CutA is a bacterial divalent-cation tolerance protein. The site considered here is a loop flanked by the end of a helix and by strands bearing aromatic and acidic side chains, and the binder is a nanobody. All structures and binding effects described are computed predictions, not measurements.

Target sequence: MAPTALVVLTTLATDADARTLVTALLAERLIACGTLLPAGRSLYRWEGEVSEESEVVVLLKTDVSRWEALCRAVRERHPYEVPELLALRVDQGFEPYLSWLTSEVVG

Starting nanobody: QLQLVESGGGLVQAGGSLRLSCTASGSYLSMGWFRQGPGKEREFVAVIRIYYDETYYVDSVKGRFTISRDNAKNTLYLQMNSLKSEDTAVYYCAANNKRKSSDLAYWGKGTRVTVSS

Folding the sequences together gives this model.
Amino acid sequence: MAPTALVVLTTLATDADARTLVTALLAERLIACGTLLPAGRSLYRWEGEVSEESEVVVLLKTDVSRWEALCRAVRERHPYEVPELLALRVDQGFEPYLSWLTSEVVG
Amino acid sequence: QLQLVESGGGLVQAGGSLRLSCTASGSYLSMGWFRQGPGKEREFVAVIRIYYDETYYVDSVKGRFTISRDNAKNTLYLQMNSLKSEDTAVYYCAANNKRKSSDLAYWGKGTRVTVSS
């Protein structure tokens, strides 16, 4: 059976903002884990120009069953007007980890 | 820089209607209306969020006020019906044009609405 786990990408401007979001999502049991990467650089086009800014990449670990609720929470809590929120389906996973992940978010 | 120009304010009797307009000089991600009554703090009235295709209203105006856009004119409207004296305020148009902030950074000068009883 294919796993139902998701790794969801989002970005925030600062480590503090990322910690705040992840903590809230954990408290609501919308994610099992949030991994904050060291700040990186994002390059993107805006109004015809290329912009470059510092961002903290966050990897959220959750389940397909929580996707809609996660989207709603991000809309309420993420400080960006249009946040990145991209779900990547897990193709294979270590079963004890997948079982733990599901137990944390599926009620 | 993004400029916002409001119009349409005036004096209207309670129960009446008024339509406010706000013309923007450039692109935006969200745009809305705020108001400040005499001796009061500025309060949120309504907003359109472009990429969400959604509108939100403060509870006190739901069912009476309607926010809408004319994309060809780059103009935001606030249709105000069933006006009450407590709607008396200076109405401000505000906009955000940055993806990484929810702050409404651009503000018009305001247009005065007076609802007489």
């Amino acid at each position: 059976m294919a796993p139902t786990a998701l790794v969801v990408l989002t970005t925030l401007a600062t480590d503090a903002d990322a910690r705040t979001l992840v903590t809230a999502l954990l408290a609501e049991r919308l994610i099992a884990c949030g991994t904050l990467l060291p700040a990186g650089r994002s390059l993107y086009r805006w109004e015809g120009e290329v912009s470059e800014e510092s961002e903290v990449v966050v990897l959220l670990k959750t389940d397909v069953s929580r996707w809609e609720a996660l989207c709603r929470a991000v809309r309420e809590r993420h400080p960006y007007e249009v946040p990145e929120l991209l779900a990547l389906r897990v193709d294979q996973g270590f079963e004890p980890y997948l079982s733990w992940l599901t137990s944390e978010v599926v009620g | 820089q993004l400029q916002l120009v409001e119009s349409g304010g005036g004096l209207v009797q309670a129960g009446g209607s008024l339509r406010l307009s706000c013309t923007a000089s450039g692109s935006y991600l969200s745009m809305g209306w705020f108001r400040q009554g005499p001796g009061k703090e500025r309060e949120f009235v309504a907003v359109i969020r472009i990429y969400y295709d959604e509108t939100y209203y403060v509870d006190s105006v739901k069912g009476r006020f309607t926010i809408s856009r004319d994309n060809a004119k780059n103009t935001l409207y606030l249709q105000m019906n069933s006006l009450k004296s407590e709607d008396t305020a200076v109405y401000y148009c505000a906009a955000n044009n940055k993806r990484k902030s929810s702050d409404l950074a651009y503000w018009g000068k305001g247009t005065r609405v007076t609802v007489s009883s």

Residues are numbered sequentially along each chain, not by an antibody convention. The target loop runs from H78 to E84. In the starting design, which is the first lead, binder R99 pairs backbone to backbone with target E81 and V82, while binder R49 forms a salt bridge with that glutamate. On the helix side, binder Y52, E54 and Y56 meet target R75. On the strand side, binder K100 pairs with target E53 and E55.

## Mutant 1: Y52T and S101I

Y52T with S101I produces looser predicted binding than the starting design. Binder Y52 originally rests against target R75 and hydrogen-bonds to the E81 backbone, while binder S101 only grazes the loop. The mutant cannot be placed reliably, so its contacts are unknown. Loss of the tyrosine is a plausible cause, but neither mutation is tested alone.

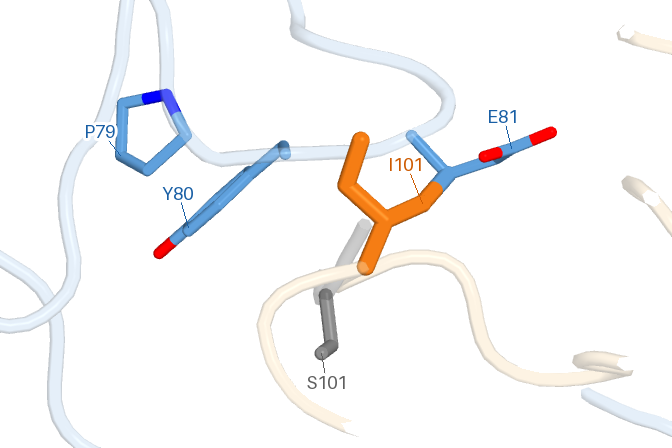
S101I beside target P79, Y80 and E81, with the old side chain gray, the new one orange and target residues blue. The close-ups each come from a single predicted structure, whose polar contacts are dashed; the text goes by what most predictions agree on, which may be fewer bonds.

## Mutant 2: K98N and K100R

The modelled interface after K98N and K100R is plausibly more stable. Binder position 98 stays marginal as either residue. R100 keeps the lysine's salt bridge to target E55 and its packing against E53 and Y80, though not the E53 salt bridge or the packing against Y44 and E55. Elsewhere, binder L2, L29 and N97 settle against target E47, V82 and W46 respectively, while binder R49, Y51 and S102 give up some loop contacts. This exchange points to no single cause. Both mutations enter the current lead.

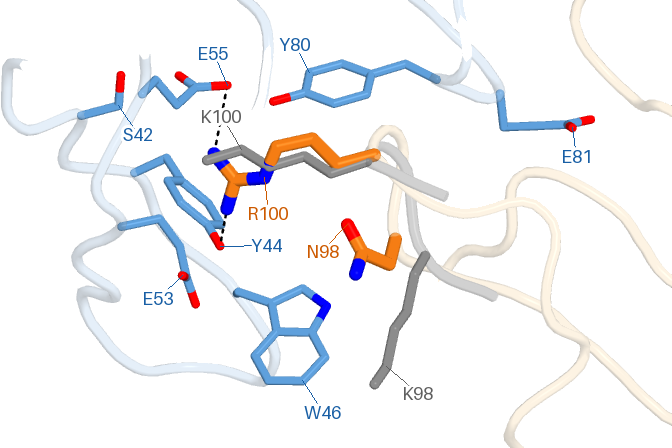
K100R and K98N with target Y44, W46, E53, E55, Y80 and E81.

## Mutant 3: S101T and L104F

In predicted binding, the S101T and L104F mutant is essentially unchanged. Threonine, like serine, only brushes the target loop, and binder position 104 makes no lasting contact as leucine or phenylalanine. The added bulk apparently finds little to engage, and neither mutation is kept.

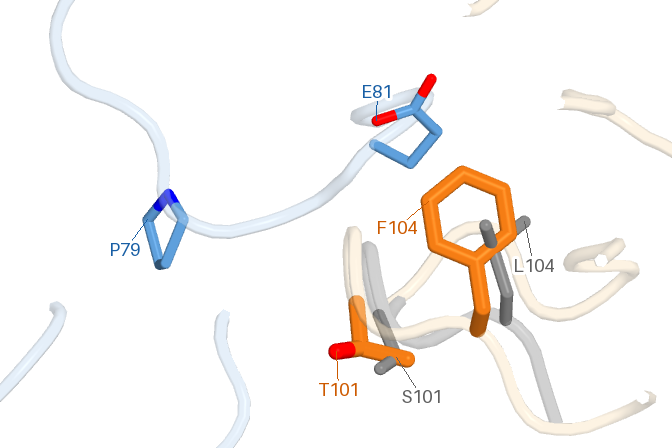
S101T and L104F with target P79 and E81.

## Mutant 4: R49N and R100Y

Built from the current lead, the R49N and R100Y mutant is predicted to be much the weaker binder. The arginines form salt bridges with target E81 and E55 respectively, and their neutral replacements yield no dependable bound arrangement. Removing both charges probably costs the binder much of its attraction to this acidic surface.

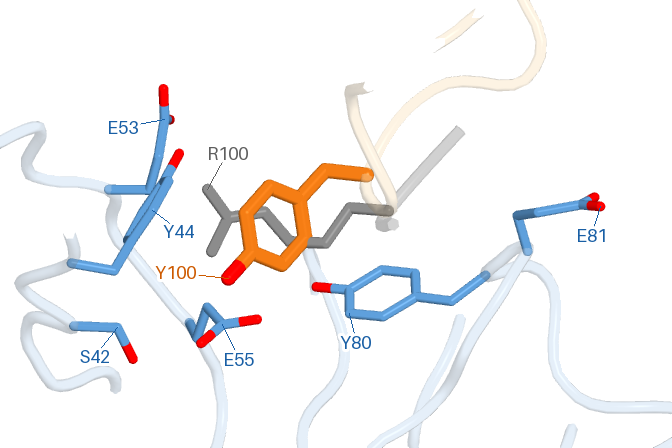
R100Y, laid onto the earlier design's pose, with target Y44, E53, E55 and Y80.

## Mutant 5: S30T and S102R

Computed binding after S30T and S102R is stronger. Both serines merely skim target E81. Binder T30 now hydrogen-bonds to it, and R102 lies against target P79 and E81 while bonding to the backbone of R75, H78 and Y80. Arginine's long, positive hydrogen-bond donor is well suited to carbonyls exposed at a helix end, although the threonine may share the credit. Binder L2 loses its packing against target E47. Both mutations are carried forward.

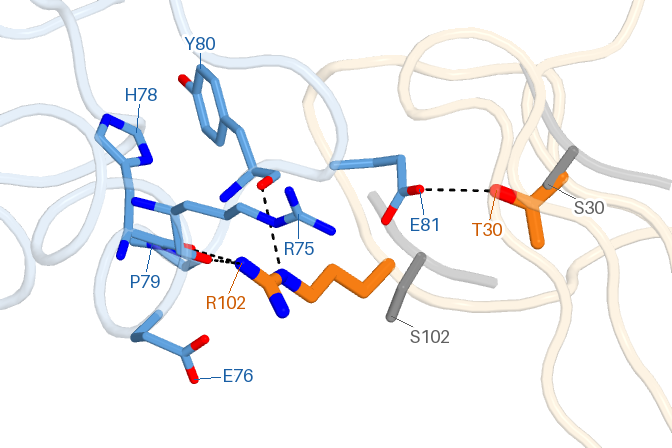
S102R and S30T with target R75, H78, P79, Y80 and E81.

## Mutant 6: L29I and N97P

L29I with N97P produces predicted binding about equivalent to the current lead's. Binder I29 touches target E81 more lightly than leucine does. P97 still sits against target W46 but lacks the asparagine's hydrogen bonds to W46 and E47, and binder Y106 also loses its bond to target E47. These bonds seem dispensable in this combination. The current lead stands.

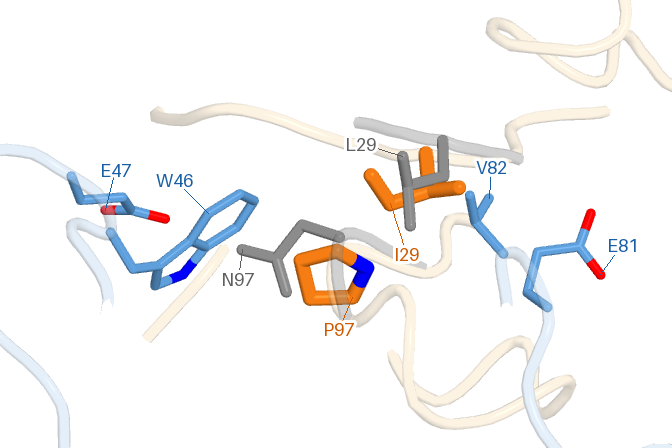
N97P and L29I with target W46, E47, E81 and V82.

## Mutant 7: N97P and S101T

The modelled interface after N97P and S101T is plausibly less stable. The same hydrogen bonds disappear, but here the proline scarcely reaches target W46, and binder R100 no longer packs against target E55. Binder position 101 remains peripheral. Each mutation has appeared in a neutral pair, so the poorer packing may be peculiar to this combination.

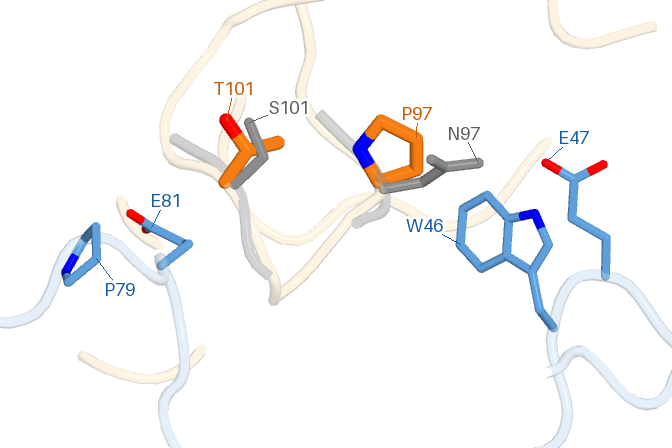
N97P and S101T with target W46, E47, P79 and E81.

## Mutant 8: R99Y and R102H

In predicted binding, the R99Y and R102H mutant is severely impaired. Binder Y99 preserves the backbone pairing but leans on target Y44, giving up the packing and additional hydrogen bond at V82. H102 bonds to target E81 and the H78 backbone, but no longer to the R75 or Y80 backbone. Binder N97 and Y106 also lose contacts. Histidine's shorter reach and the reduced positive charge may both contribute.

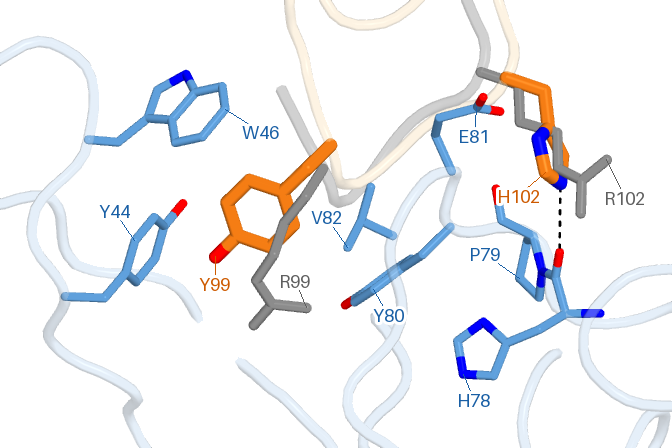
R99Y and R102H with target Y44, H78, P79, E81 and V82.

## Mutant 9: Y51V and N97P

Derived from the current lead, the Y51V and N97P mutant is predicted to be neither stronger nor weaker. The smaller V51 only brushes target V82, while P97 retains packing against target W46 without the hydrogen bonds. Binder N98 now joins it there, perhaps offsetting the contacts that R100 loses with target E53 and Y80. The pair is not adopted.

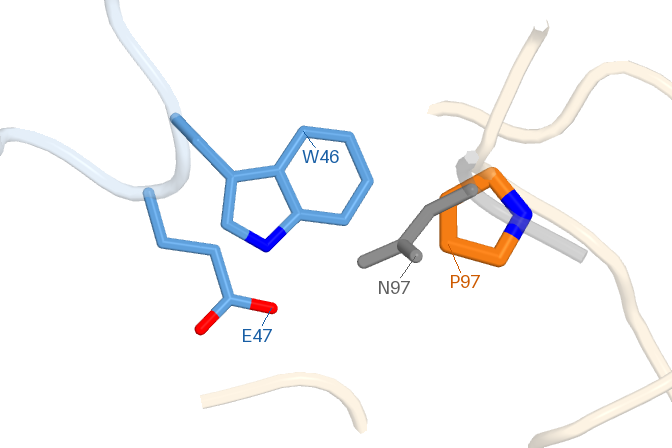
N97P with target W46 and E47.

## Mutant 10: N97S and R100K

Binding after N97S and R100K is expected to be weaker. Binder S97 keeps the backbone hydrogen bond to target W46 but loses the packing there and the bond to E47. K100 retains the salt bridges to target E53 and E55 and gains contact with Y44, yet no longer packs against those glutamates or hydrogen-bonds to Y80. Preserving charge alone therefore seems insufficient in this pair.

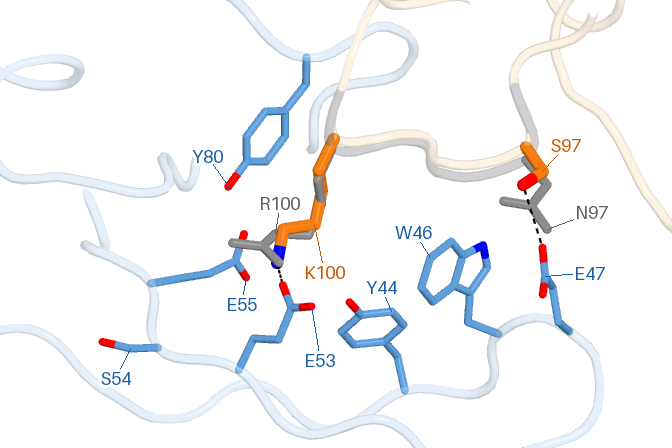
R100K and N97S with target Y44, W46, E47, E53, E55 and Y80.

## Mutant 11: R49K and Y51V

R49K with Y51V produces tighter predicted binding than the current lead. Binder K49, like the arginine, pairs with target E81 while lying near the positive R75, and V51 takes over the tyrosine's packing against target V82. Binder T30, N97 and R100 even shed contacts, so the contacts do not explain the gain. Both mutations join the current lead.

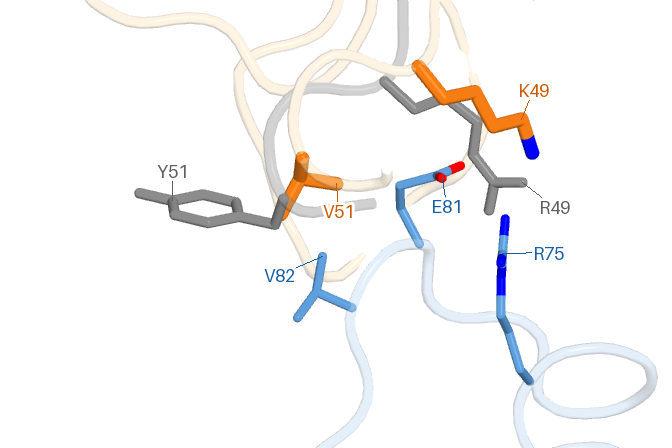
R49K and Y51V with target R75, E81 and V82.

## Mutant 12: S101K and R102N

The modelled interface after S101K and R102N is plausibly far less stable. Binder N102 loses the arginine's backbone hydrogen bonds and hardly meets the target. K101 assumes a similar role, bonding to the backbone of target R75, E76, H78 and P79. However, the binder shifts, and its R99 and N97 lose backbone pairing with target V82 and packing against W46 respectively. Moving the charge by one position appears to disturb the wider fit.

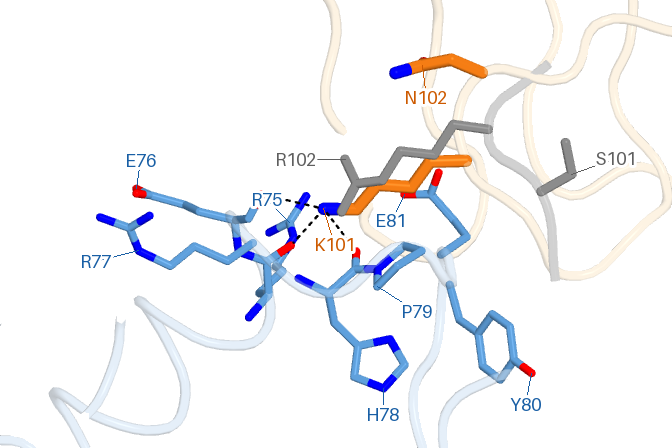
S101K and R102N, with the old binder laid onto the new pose, beside target R75 through E81.

## Mutant 13: Y52A and R100N

In computed binding, the Y52A and R100N mutant is greatly impaired. Alanine removes the ring that rests on target R75, and asparagine removes the long cation that engages target Y44, E55 and Y80. No reliable complex emerges, possibly because both flanks of the site lose support together.

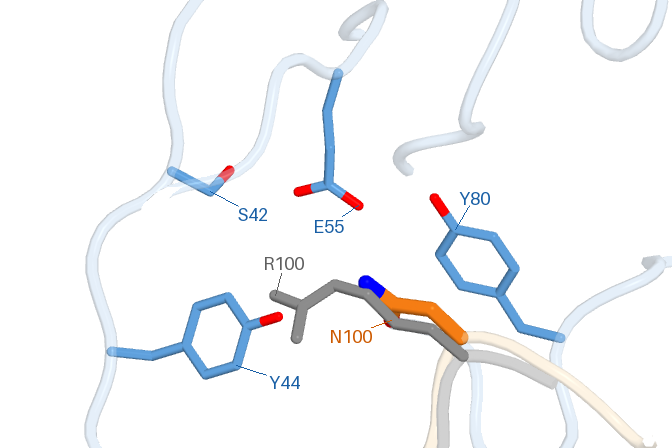
R100N with target S42, Y44, E55 and Y80.

## Mutant 14: Y52W and N98V

Made from the current lead, the Y52W and N98V mutant is predicted to be by far the weaker binder. W52 keeps the tyrosine's contacts and adds a hydrogen bond to target E81, V98 stays marginal, and binder R100 gains contacts with target E53 and Y80. Nothing in these contacts accounts for the loss.

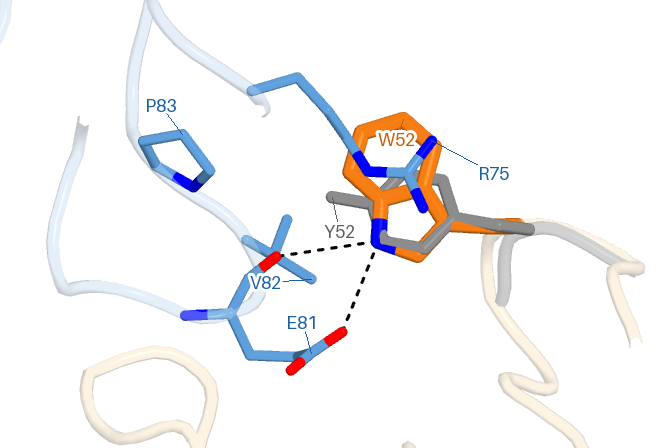
Y52W with target R75, E81, V82 and P83.

## Mutant 15: R100N and R102V

Predicted binding after R100N and R102V is much weaker. Binder N100 retains only packing against target Y80, losing Y44 and the E55 salt bridge. Valine's side chain cannot donate hydrogen bonds, and V102 just skims the target loop. Binder T30 and Y106 regain hydrogen bonds while V51 and N97 lose packing. Short, neutral residues appear unable to stand in for this pair of arginines.

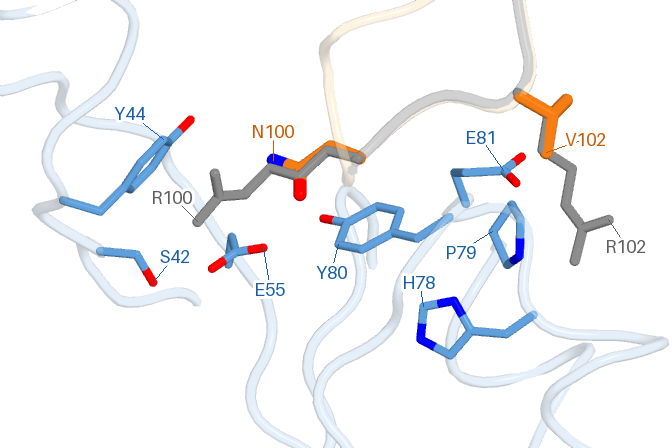
R100N and R102V with target Y44, E55, H78, P79, Y80 and E81.

## Mutant 16: N97L and R99G

N97L with R99G produces far looser predicted binding than the current lead. Binder L97 still lies against target W46. G99 keeps the backbone pairing but loses the packing and extra hydrogen bond at target V82, and new polar contacts from binder R102 and Y106 do not make up the difference. The missing side chain and glycine's flexibility are plausible causes, though leucine may contribute.

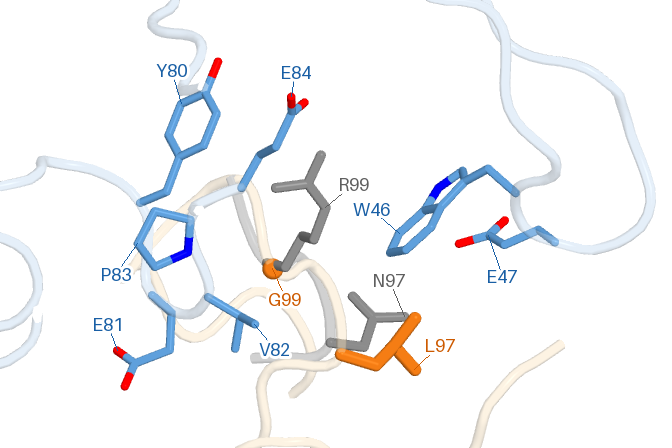
R99G and N97L with target W46, E47, E81 and V82.

## Mutant 17: R99W and R100K

The modelled interface after R99W and R100K is plausibly less stable. Binder W99 maintains the backbone pairing and covers target W46 and V82, but lacks arginine's extra bond to the V82 backbone. K100 gains a salt bridge to target E53 and loses the hydrogen bond to Y44. Arginine's hydrogen bonding may be worth more here than the contacts gained.

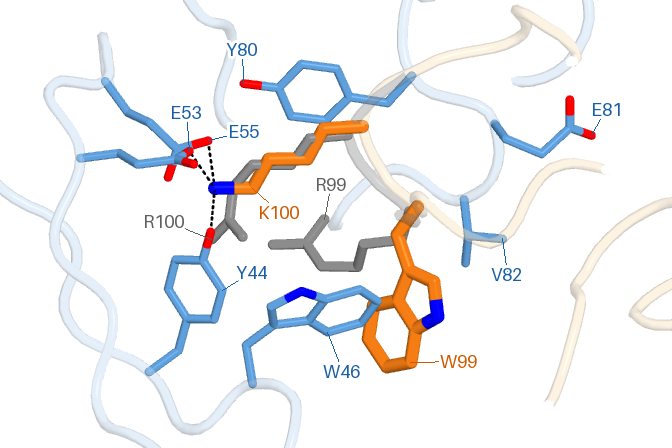
R100K and R99W with target Y44, W46, E53, E55 and V82.

## Mutant 18: Y52R and Y106F

In predicted binding, the Y52R and Y106F mutant is strongly impaired. Binder R52 bonds to the backbone of target R75 and E81, but replaces aromatic packing against R75 with a nearby like charge, a likely source of repulsion. F106 loses a faint contact with target E47, and binder R100 trades target Y44 for E53.

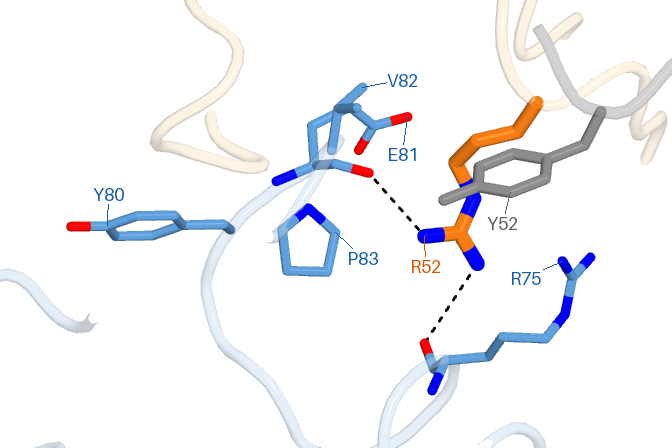
Y52R with target R75, Y80, E81 and V82.

## What the target asks of a binder

The best design is mutant 11, which carries S30T, R49K, Y51V, K98N, K100R and S102R. It is predicted to bind far better than the starting nanobody, with moderate confidence in the modelled interface.

Final nanobody: QLQLVESGGGLVQAGGSLRLSCTASGSYLTMGWFRQGPGKEREFVAVIKIVYDETYYVDSVKGRFTISRDNAKNTLYLQMNSLKSEDTAVYYCAANNNRRSRDLAYWGKGTRVTVSS

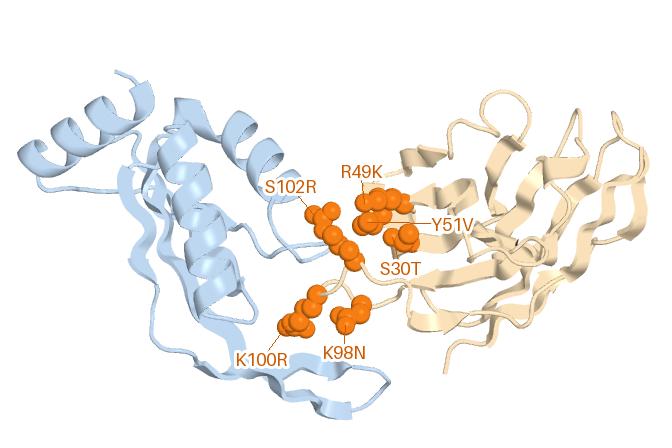
The final complex, with the target pale blue, the binder pale orange and side chains that differ from the start as orange spheres.

Because every mutant carries a pair of changes, preferences at single positions are inferences. The predictions favor arginine at binder positions 99, 100 and 102, where it combines reach, charge and hydrogen bonding. R99 pairs with the target loop and packs against its V82, R100 engages target E55 beside Y44 and Y80, and R102 bonds to the target backbone where the helix gives way to the loop.

Around this core, they favor binder Y52 against target R75, with binder E54 supplying the opposite charge. They also favor a cation at 49 for target E81 and a hydrophobic side chain at 51 for target V82, with lysine and valine the best combination tried, and a residue at 97 that stays packed against target W46. Binder positions 29, 101 and 104 tolerate modest changes in some pairings, without evident gain.

The predictions disfavor short or aromatic replacements for the core arginines, moving the charge from 102 to 101, and small, bulkier or positive substitutes for Y52. Extra contacts alone do not ensure better predicted binding: the favored designs keep the loop paired and both of its flanks engaged.